# Designing a minibinder against a putative chitinase

The target is a putative chitinase from Pseudomonadota, possibly a single domain of the protein. The binder is a helical miniprotein of 73 residues.

Target sequence: MLNDHVVRSLYPKAPASHAEGFAERAARAFAVHGLSGSAILYFLATIGHETQGLTRFEENLNYRASRLLQVWPARFRSLEVAAKFEGAPVKLANLVYAARMGNGDEASGDGYRYRGRGYIQLTGRSSYLAIGKEVGLDLVGQPDLVAAPEHALDIATAYWRSQGLLAISSFEGVCRRINGGAIGLDDRRNWLKRVTAILASEGD

Starting binder: MTEEEKARILAEEFKKHGVDASLEDARAVVEVMRENPDKTPKELADMLMSSGGQPSDNLERAFEAYRKRIAEQ

In silico complex, binder last:
């Protein structure tokens, strides 16, 4: 069973707004969405990876120009072009996420509006709409709720169930099914070892 | 063509296109591609995009190149 001490051991750098009450909110969300046994270990490891230990709850779109050339070389062909987007997360997101993941065009503003947020980095208008329906929240109209401490666990566990992850018996299988989870497997495995060790010591 | 041979080809294309992924990552991605045969390179890249992770444009190009090589085998 999670408690405040265990949560602080798992995520020692988590801000108080997320760490306080995490165990109670997690227990409620796990019961509502059917997470038990190894699924809890896999979930805690996954959100640890996605949030860098509950320290980061939305994607960083504040790139230096040199990084933009590396990340989007077809879009940014020179430092002069990239410099126009340096330190401009709204402008950048609306350009690079236009017409992807159910977003409208660049002019819609959807790219920034539905950027990756929360414990599982929910991204794109289609996902915000689908999970919002699942949890009874208007995430399309109020996208900041995805990362709000009072909702983030319910949203992340609803996503977990919606992706069929409860039927998967291995951590590697879970990672393959998560958007973006097929890459970074070593860090995800390190998180699972950490979570397993900490929860086992509490079972003593 | 074996799944391992496909993974090695994909890992080569990842390297060529600046995608930071191991051979083990490539094995996992080949399995995702097999489970999603109707997805375009763009759709696959969108599925695998994450914050601070691999750029979707580079992934998309690697997938395009990979598919051309597989089709020529």

The site spans target helices and loops, chiefly V71 to R75, V96 to M101 and R176 to R189. All structures and binding outcomes here are computed, and none comes from an experiment. Each variant is built on the incumbent, the best design so far, and compared with it. Changes always refer to binder residues.

## 1. D25P+P55V

True or false: with D25P+P55V, predicted binding weakens? True, so the starting design stays.

Binder D25, in helix 2, packs against target I183 and hydrogen-bonds to the backbone of G184 and L185, while loop residue P55 touches target V71. Proline cannot make those side-chain bonds, but the variant has no reliable pose, and neither change can be blamed alone.

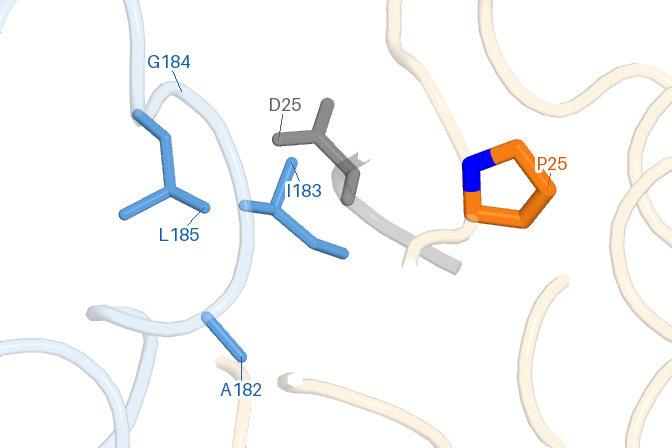
D25P near target I183, G184 and L185, with the variant overlaid on the earlier pose, the old side chain gray, the new orange and the target blue. These views use one predicted model apiece and draw its polar contacts as dashes; a bond that most other predictions lack is treated as absent in the text.

## 2. D57E

What is the expected binding outcome of D57E? Likely improved, and the change is carried forward.

In helix 4, D57 forms salt bridges with target R75 and R100. E57 keeps only the R75 bridge but packs against W72 and R75. Its extra methylene plausibly lets it lie along the tryptophan while still pairing its charge.

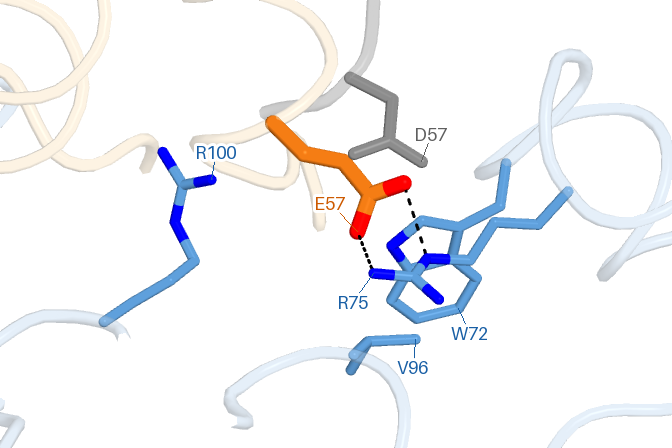
D57E with target W72, R75 and R100.

## 3. D46E

Is D46E expected to enhance or reduce affinity? Expected to reduce it, so D46 stays.

From helix 3, D46 packs against target R100 and M101 and forms a salt bridge with R100. E46 gains a hydrogen bond to the M101 backbone but loses R100. The shorter acid appears better placed for that arginine.

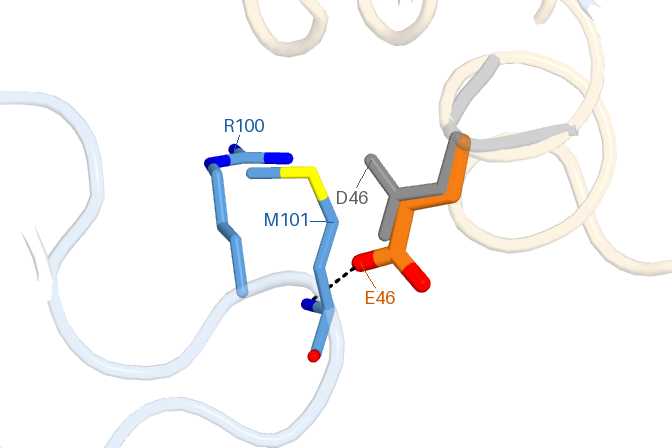
D46E with target R100 and M101.

## 4. S56P

Should I prioritize S56P? Yes; predicted binding rises, and this becomes the incumbent.

S56 hydrogen-bonds to target R100, whereas P56 packs against both Y97 and R100. Proline suits the start of a helix, here helix 4, and its ring may fit this surface better than a hydroxyl.

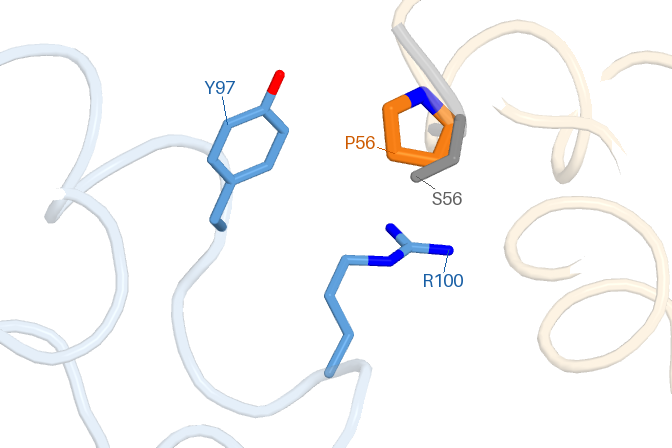
S56P with target Y97 and R100.

## 5. P55R+E57D

True or false: P55R+E57D lowers predicted affinity? True, by a wide margin, and the pair is dropped.

R55 keeps the proline's contacts with target V71 and W72 and adds a hydrogen bond to Y63. D57 still pairs with R75 but loses W72. That lost packing and a looser loop could both contribute.

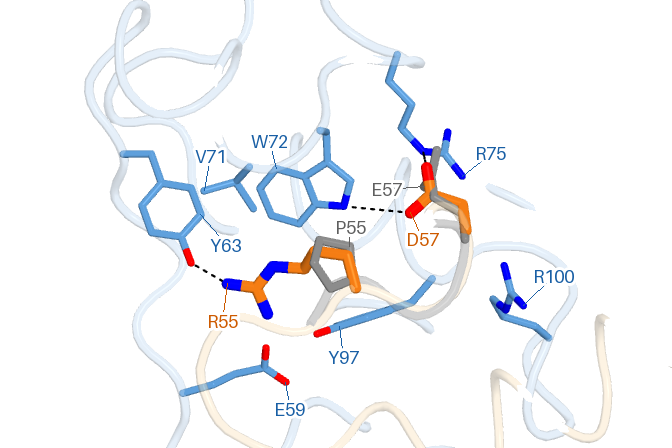
P55R+E57D with target Y63, V71, W72 and R75.

## 6. E24M

How is E24M expected to affect binding? Likely impaired, so E24 stays.

In helix 2, E24 forms a salt bridge with target R189, despite lying near the like-charged D186. M24 packs against I183 instead, the pose shifts, and binder S51 leaves target Q121. The charge pair may help position the binder.

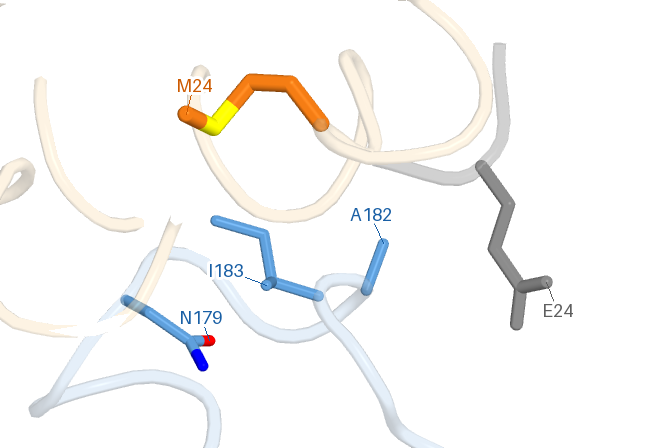
E24M with target N179, A182 and I183, the old binder overlaid on the new pose.

## 7. M49H

Should M49H raise or lower modelled affinity? It should raise it, and H49 is kept.

Loop residue M49 packs against target Y97, M101 and T123. H49 gives up M101, retains the others and gains a backbone hydrogen bond with G180; binder S51 also meets target E59. A flat, polar ring seems to suit the tyrosine and threonine.

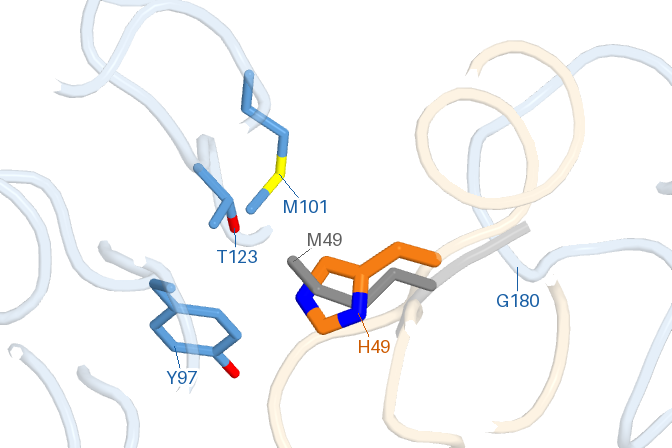
M49H with target Y97, M101, T123 and G180.

## 8. Q54N+I70V

Is Q54N+I70V worth prioritizing? Yes; computed binding improves, and both changes are kept.

Loop residue Q54 packs against target I183, which N54 only grazes. Position 70, in helix 4, has no lasting target contact either way. Binder V29 now reaches I183, and the backbone bond to target G180 passes from L48 to M47. These contacts do not clearly explain the gain.

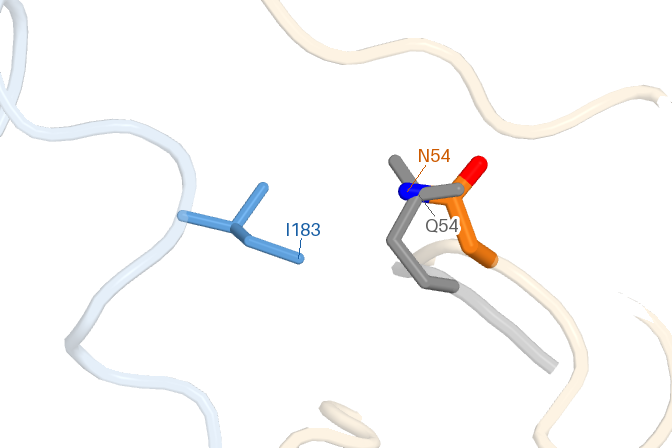
Q54N with target I183.

## 9. E60R

True or false: E60R is predicted to bind less well than the incumbent? True, far less well, so E60 stays.

From helix 4, E60 forms a salt bridge with target R100. With arginine there, no dependable pose emerges, probably because attraction has become repulsion.

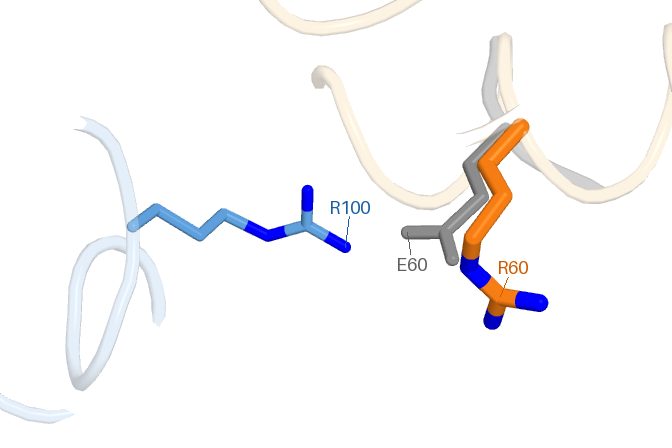
E60R with target R100.

## 10. S50H+P56E

What binding outcome is expected from S50H+P56E? Likely weaker, and neither change is kept.

Loop residue S50 has little target contact, while H50 packs against Q121 and hydrogen-bonds to T123. E56 keeps target R100 but loses Y97, and binder backbone or side-chain bonds to G180 and L185 disappear. Either change could be responsible.

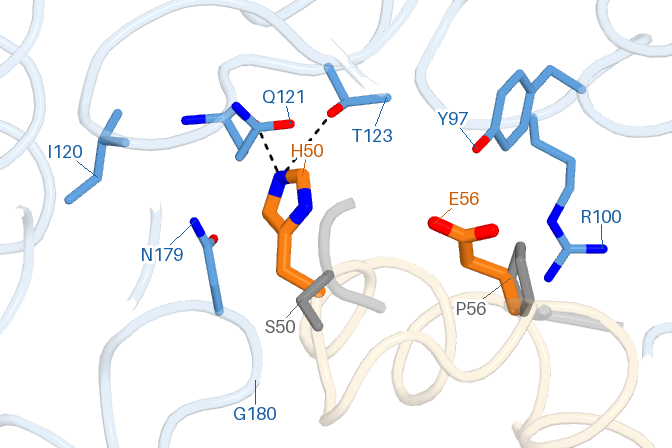
S50H+P56E with target Y97, R100, Q121 and T123.

## 11. H49A

Is H49A expected to be affinity-enhancing or affinity-reducing? Expected to be reducing, so H49 stays.

In the incumbent, H49 packs against and hydrogen-bonds to target Y97, and its backbone bonds to N179. A49 holds no persistent contact, suggesting that a methyl group is too small here.

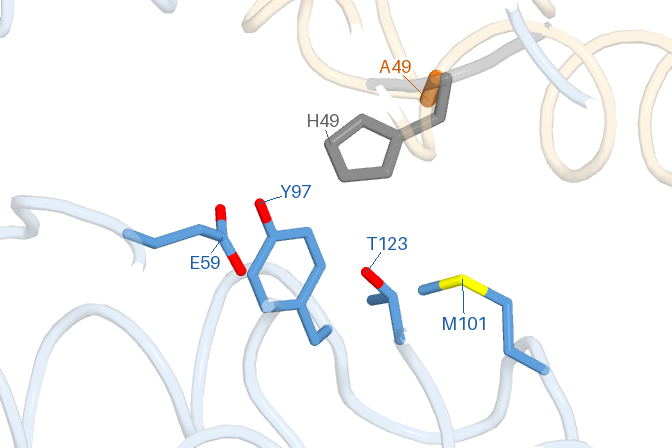
H49A with target Y97, M101 and T123.

## 12. D46S+S50G

Should I prioritize D46S+S50G? No; predicted binding falls sharply, and the incumbent stands.

The variant has no trustworthy pose. Serine cannot reproduce the salt bridge from D46 to target R100, and glycine may loosen the loop at a position with little direct contact. Their effects cannot be separated.

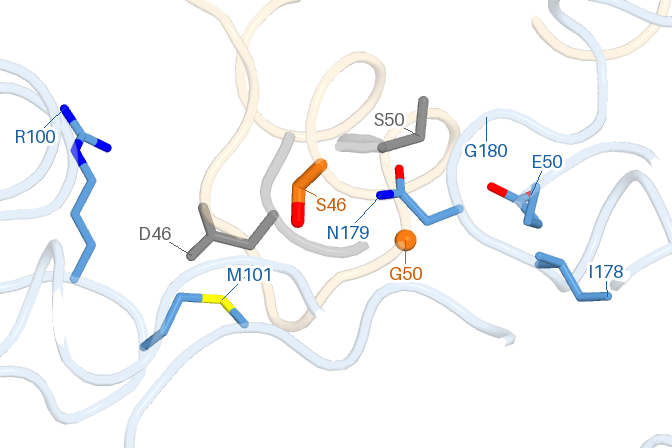
D46S+S50G with target R100, M101 and G180.

## 13. D46S+N58E

True or false: modelled binding drops with D46S+N58E? True, steeply, and the pair is discarded.

The acid facing target R100 is removed again, along with N58 in helix 4, whose amide hydrogen-bonds to the target V71 backbone. No pose is well supported. Sharing D46S with the previous variant makes that change a suspect, though it is not tested alone.

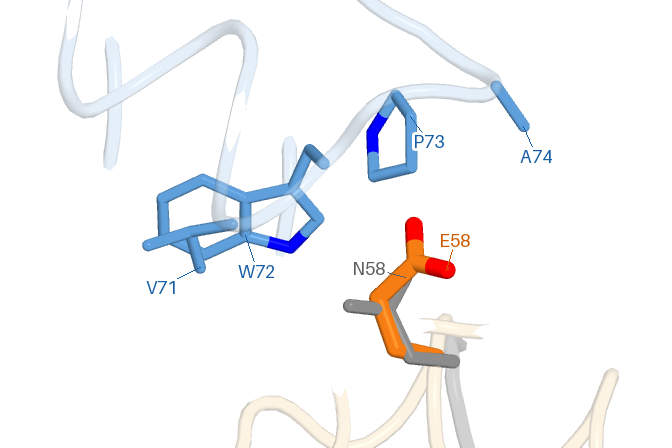
N58E with target V71, W72, P73 and A74.

## 14. E57D

How is E57D alone expected to bind? Likely worse than the incumbent, so E57 stays.

D57 retains the salt bridge to target R75 but loses W72, and binder R61 leaves target A74. This mirrors variant 2 and suggests that length matters as well as charge. The larger fall in variant 5 hints that P55R added a cost there.

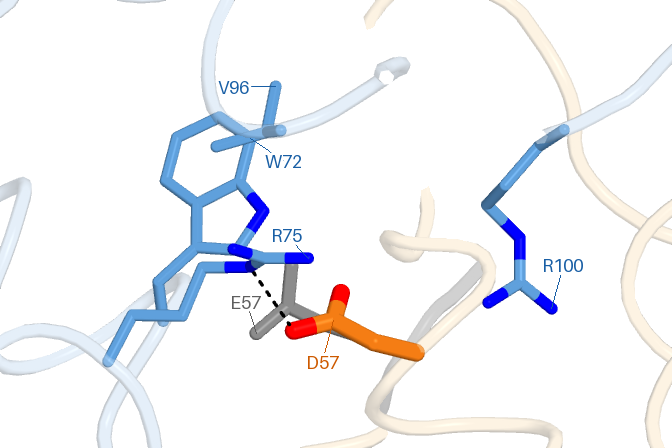
E57D with target W72 and R75.

## 15. P56K

Should P56K enhance or reduce predicted affinity? It should reduce it greatly, so P56 stays.

The proline lies against target Y97 and R100, whereas the lysine variant finds no convincing pose. Losing the rigid ring and placing a positive charge beside R100 are both plausible causes.

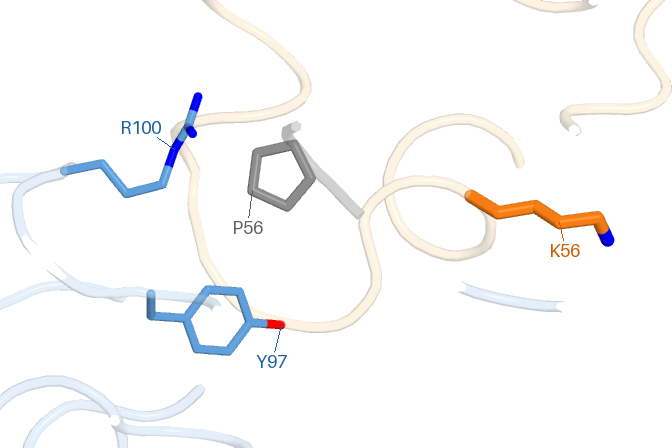
P56K with target Y97 and R100, the variant overlaid on the earlier pose.

## 16. M47F+L48V

Does M47F+L48V deserve priority? Yes; expected binding rises, and this becomes the incumbent.

Both residues sit in helix 3. F47 keeps the backbone bond that M47 makes with target G180 and adds packing along R176, R177, I178 and N179. V48 settles against I183, which L48 only brushes. Binder E35 also reaches target R176, and S50 bonds to the G180 backbone. Broader packing probably helps, but the credit belongs to the pair.

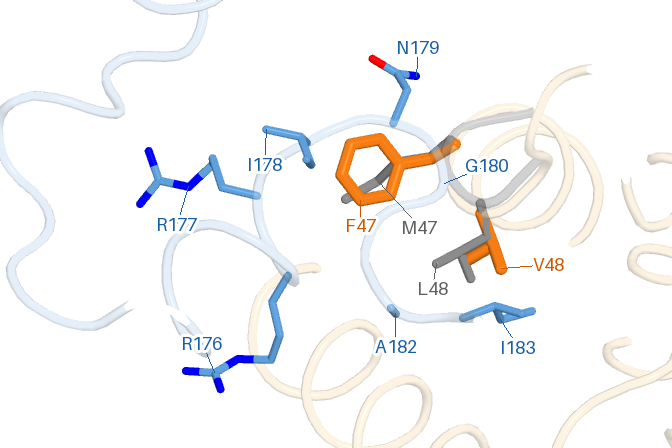
M47F+L48V with target R176 to G180 and I183.

## 17. K42S

True or false: K42S weakens predicted binding? False; it is about the same, and the incumbent stays.

In helix 3, K42 hydrogen-bonds to the target A99 backbone and packs against R100. S42 loses the bond and scarcely reaches R100. Those contacts may be minor, or offset by removing a positive charge near the arginine.

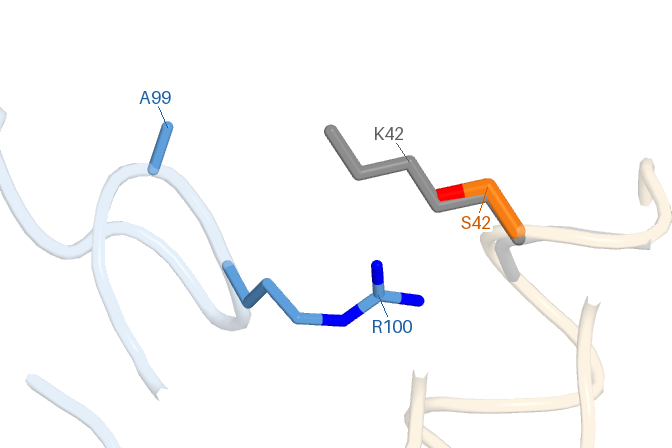
K42S with target A99 and R100.

## 18. E31K

What is the expected binding outcome of E31K? Likely comparable, so E31 stays.

In helix 2, both E31 and K31 pack against target R176, although lysine brings a like charge close. E31 has no salt bridge to lose in the incumbent, which may explain the tolerance.

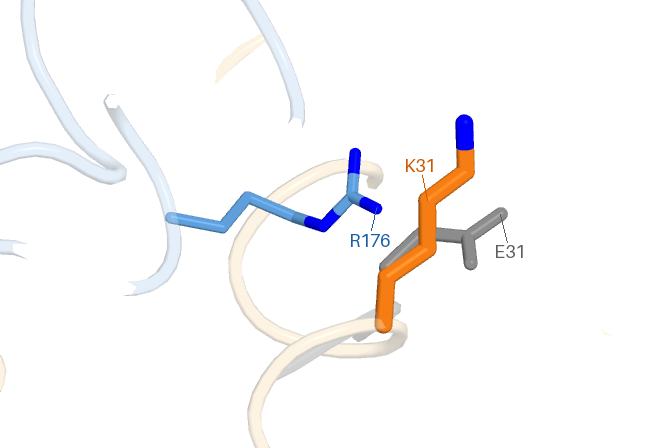
E31K with target R176.

## The best design and what the target favors

Variant 16 is the best overall, carrying M47F+L48V+H49 in the central segment (the histidine from M49H), together with Q54N, S56P, D57E and I70V. It is predicted to bind far better than the start, with a confidently modelled interface.

Final binder: MTEEEKARILAEEFKKHGVDASLEDARAVVEVMRENPDKTPKELADFVHSSGGNPPENLERAFEAYRKRVAEQ

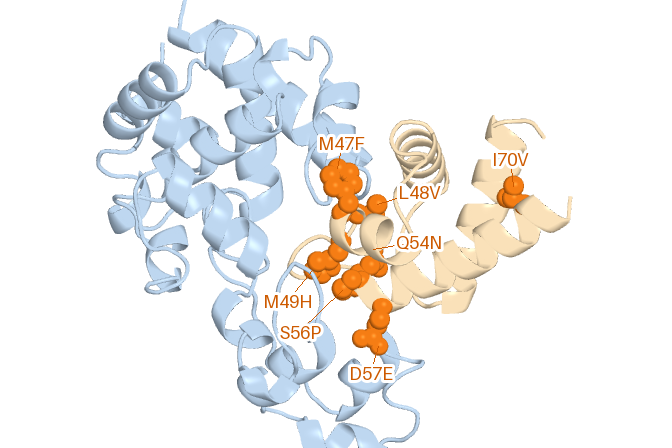
The final complex, with the target pale blue, the binder pale orange and side chains that differ from the start as orange spheres.

The predictions favor binder acids facing target arginines: E24 at R189, D46 and E60 at R100, and E57 at R75. Length matters, with aspartate preferred at 46 and glutamate at 57, where it also reaches target W72.

Around target Y97, they favor rings: histidine at binder position 49 and proline at 56. F47 and V48 are favored as a pair along target R176 to I183. Binder D25, P55 and N58 also make steady contacts, but were changed only in combinations.

The predictions argue against positive charge at binder positions 56 and 60, removing the acid at 24, and trimming 49 to alanine. Positions 31 and 42 tolerate the changes tried.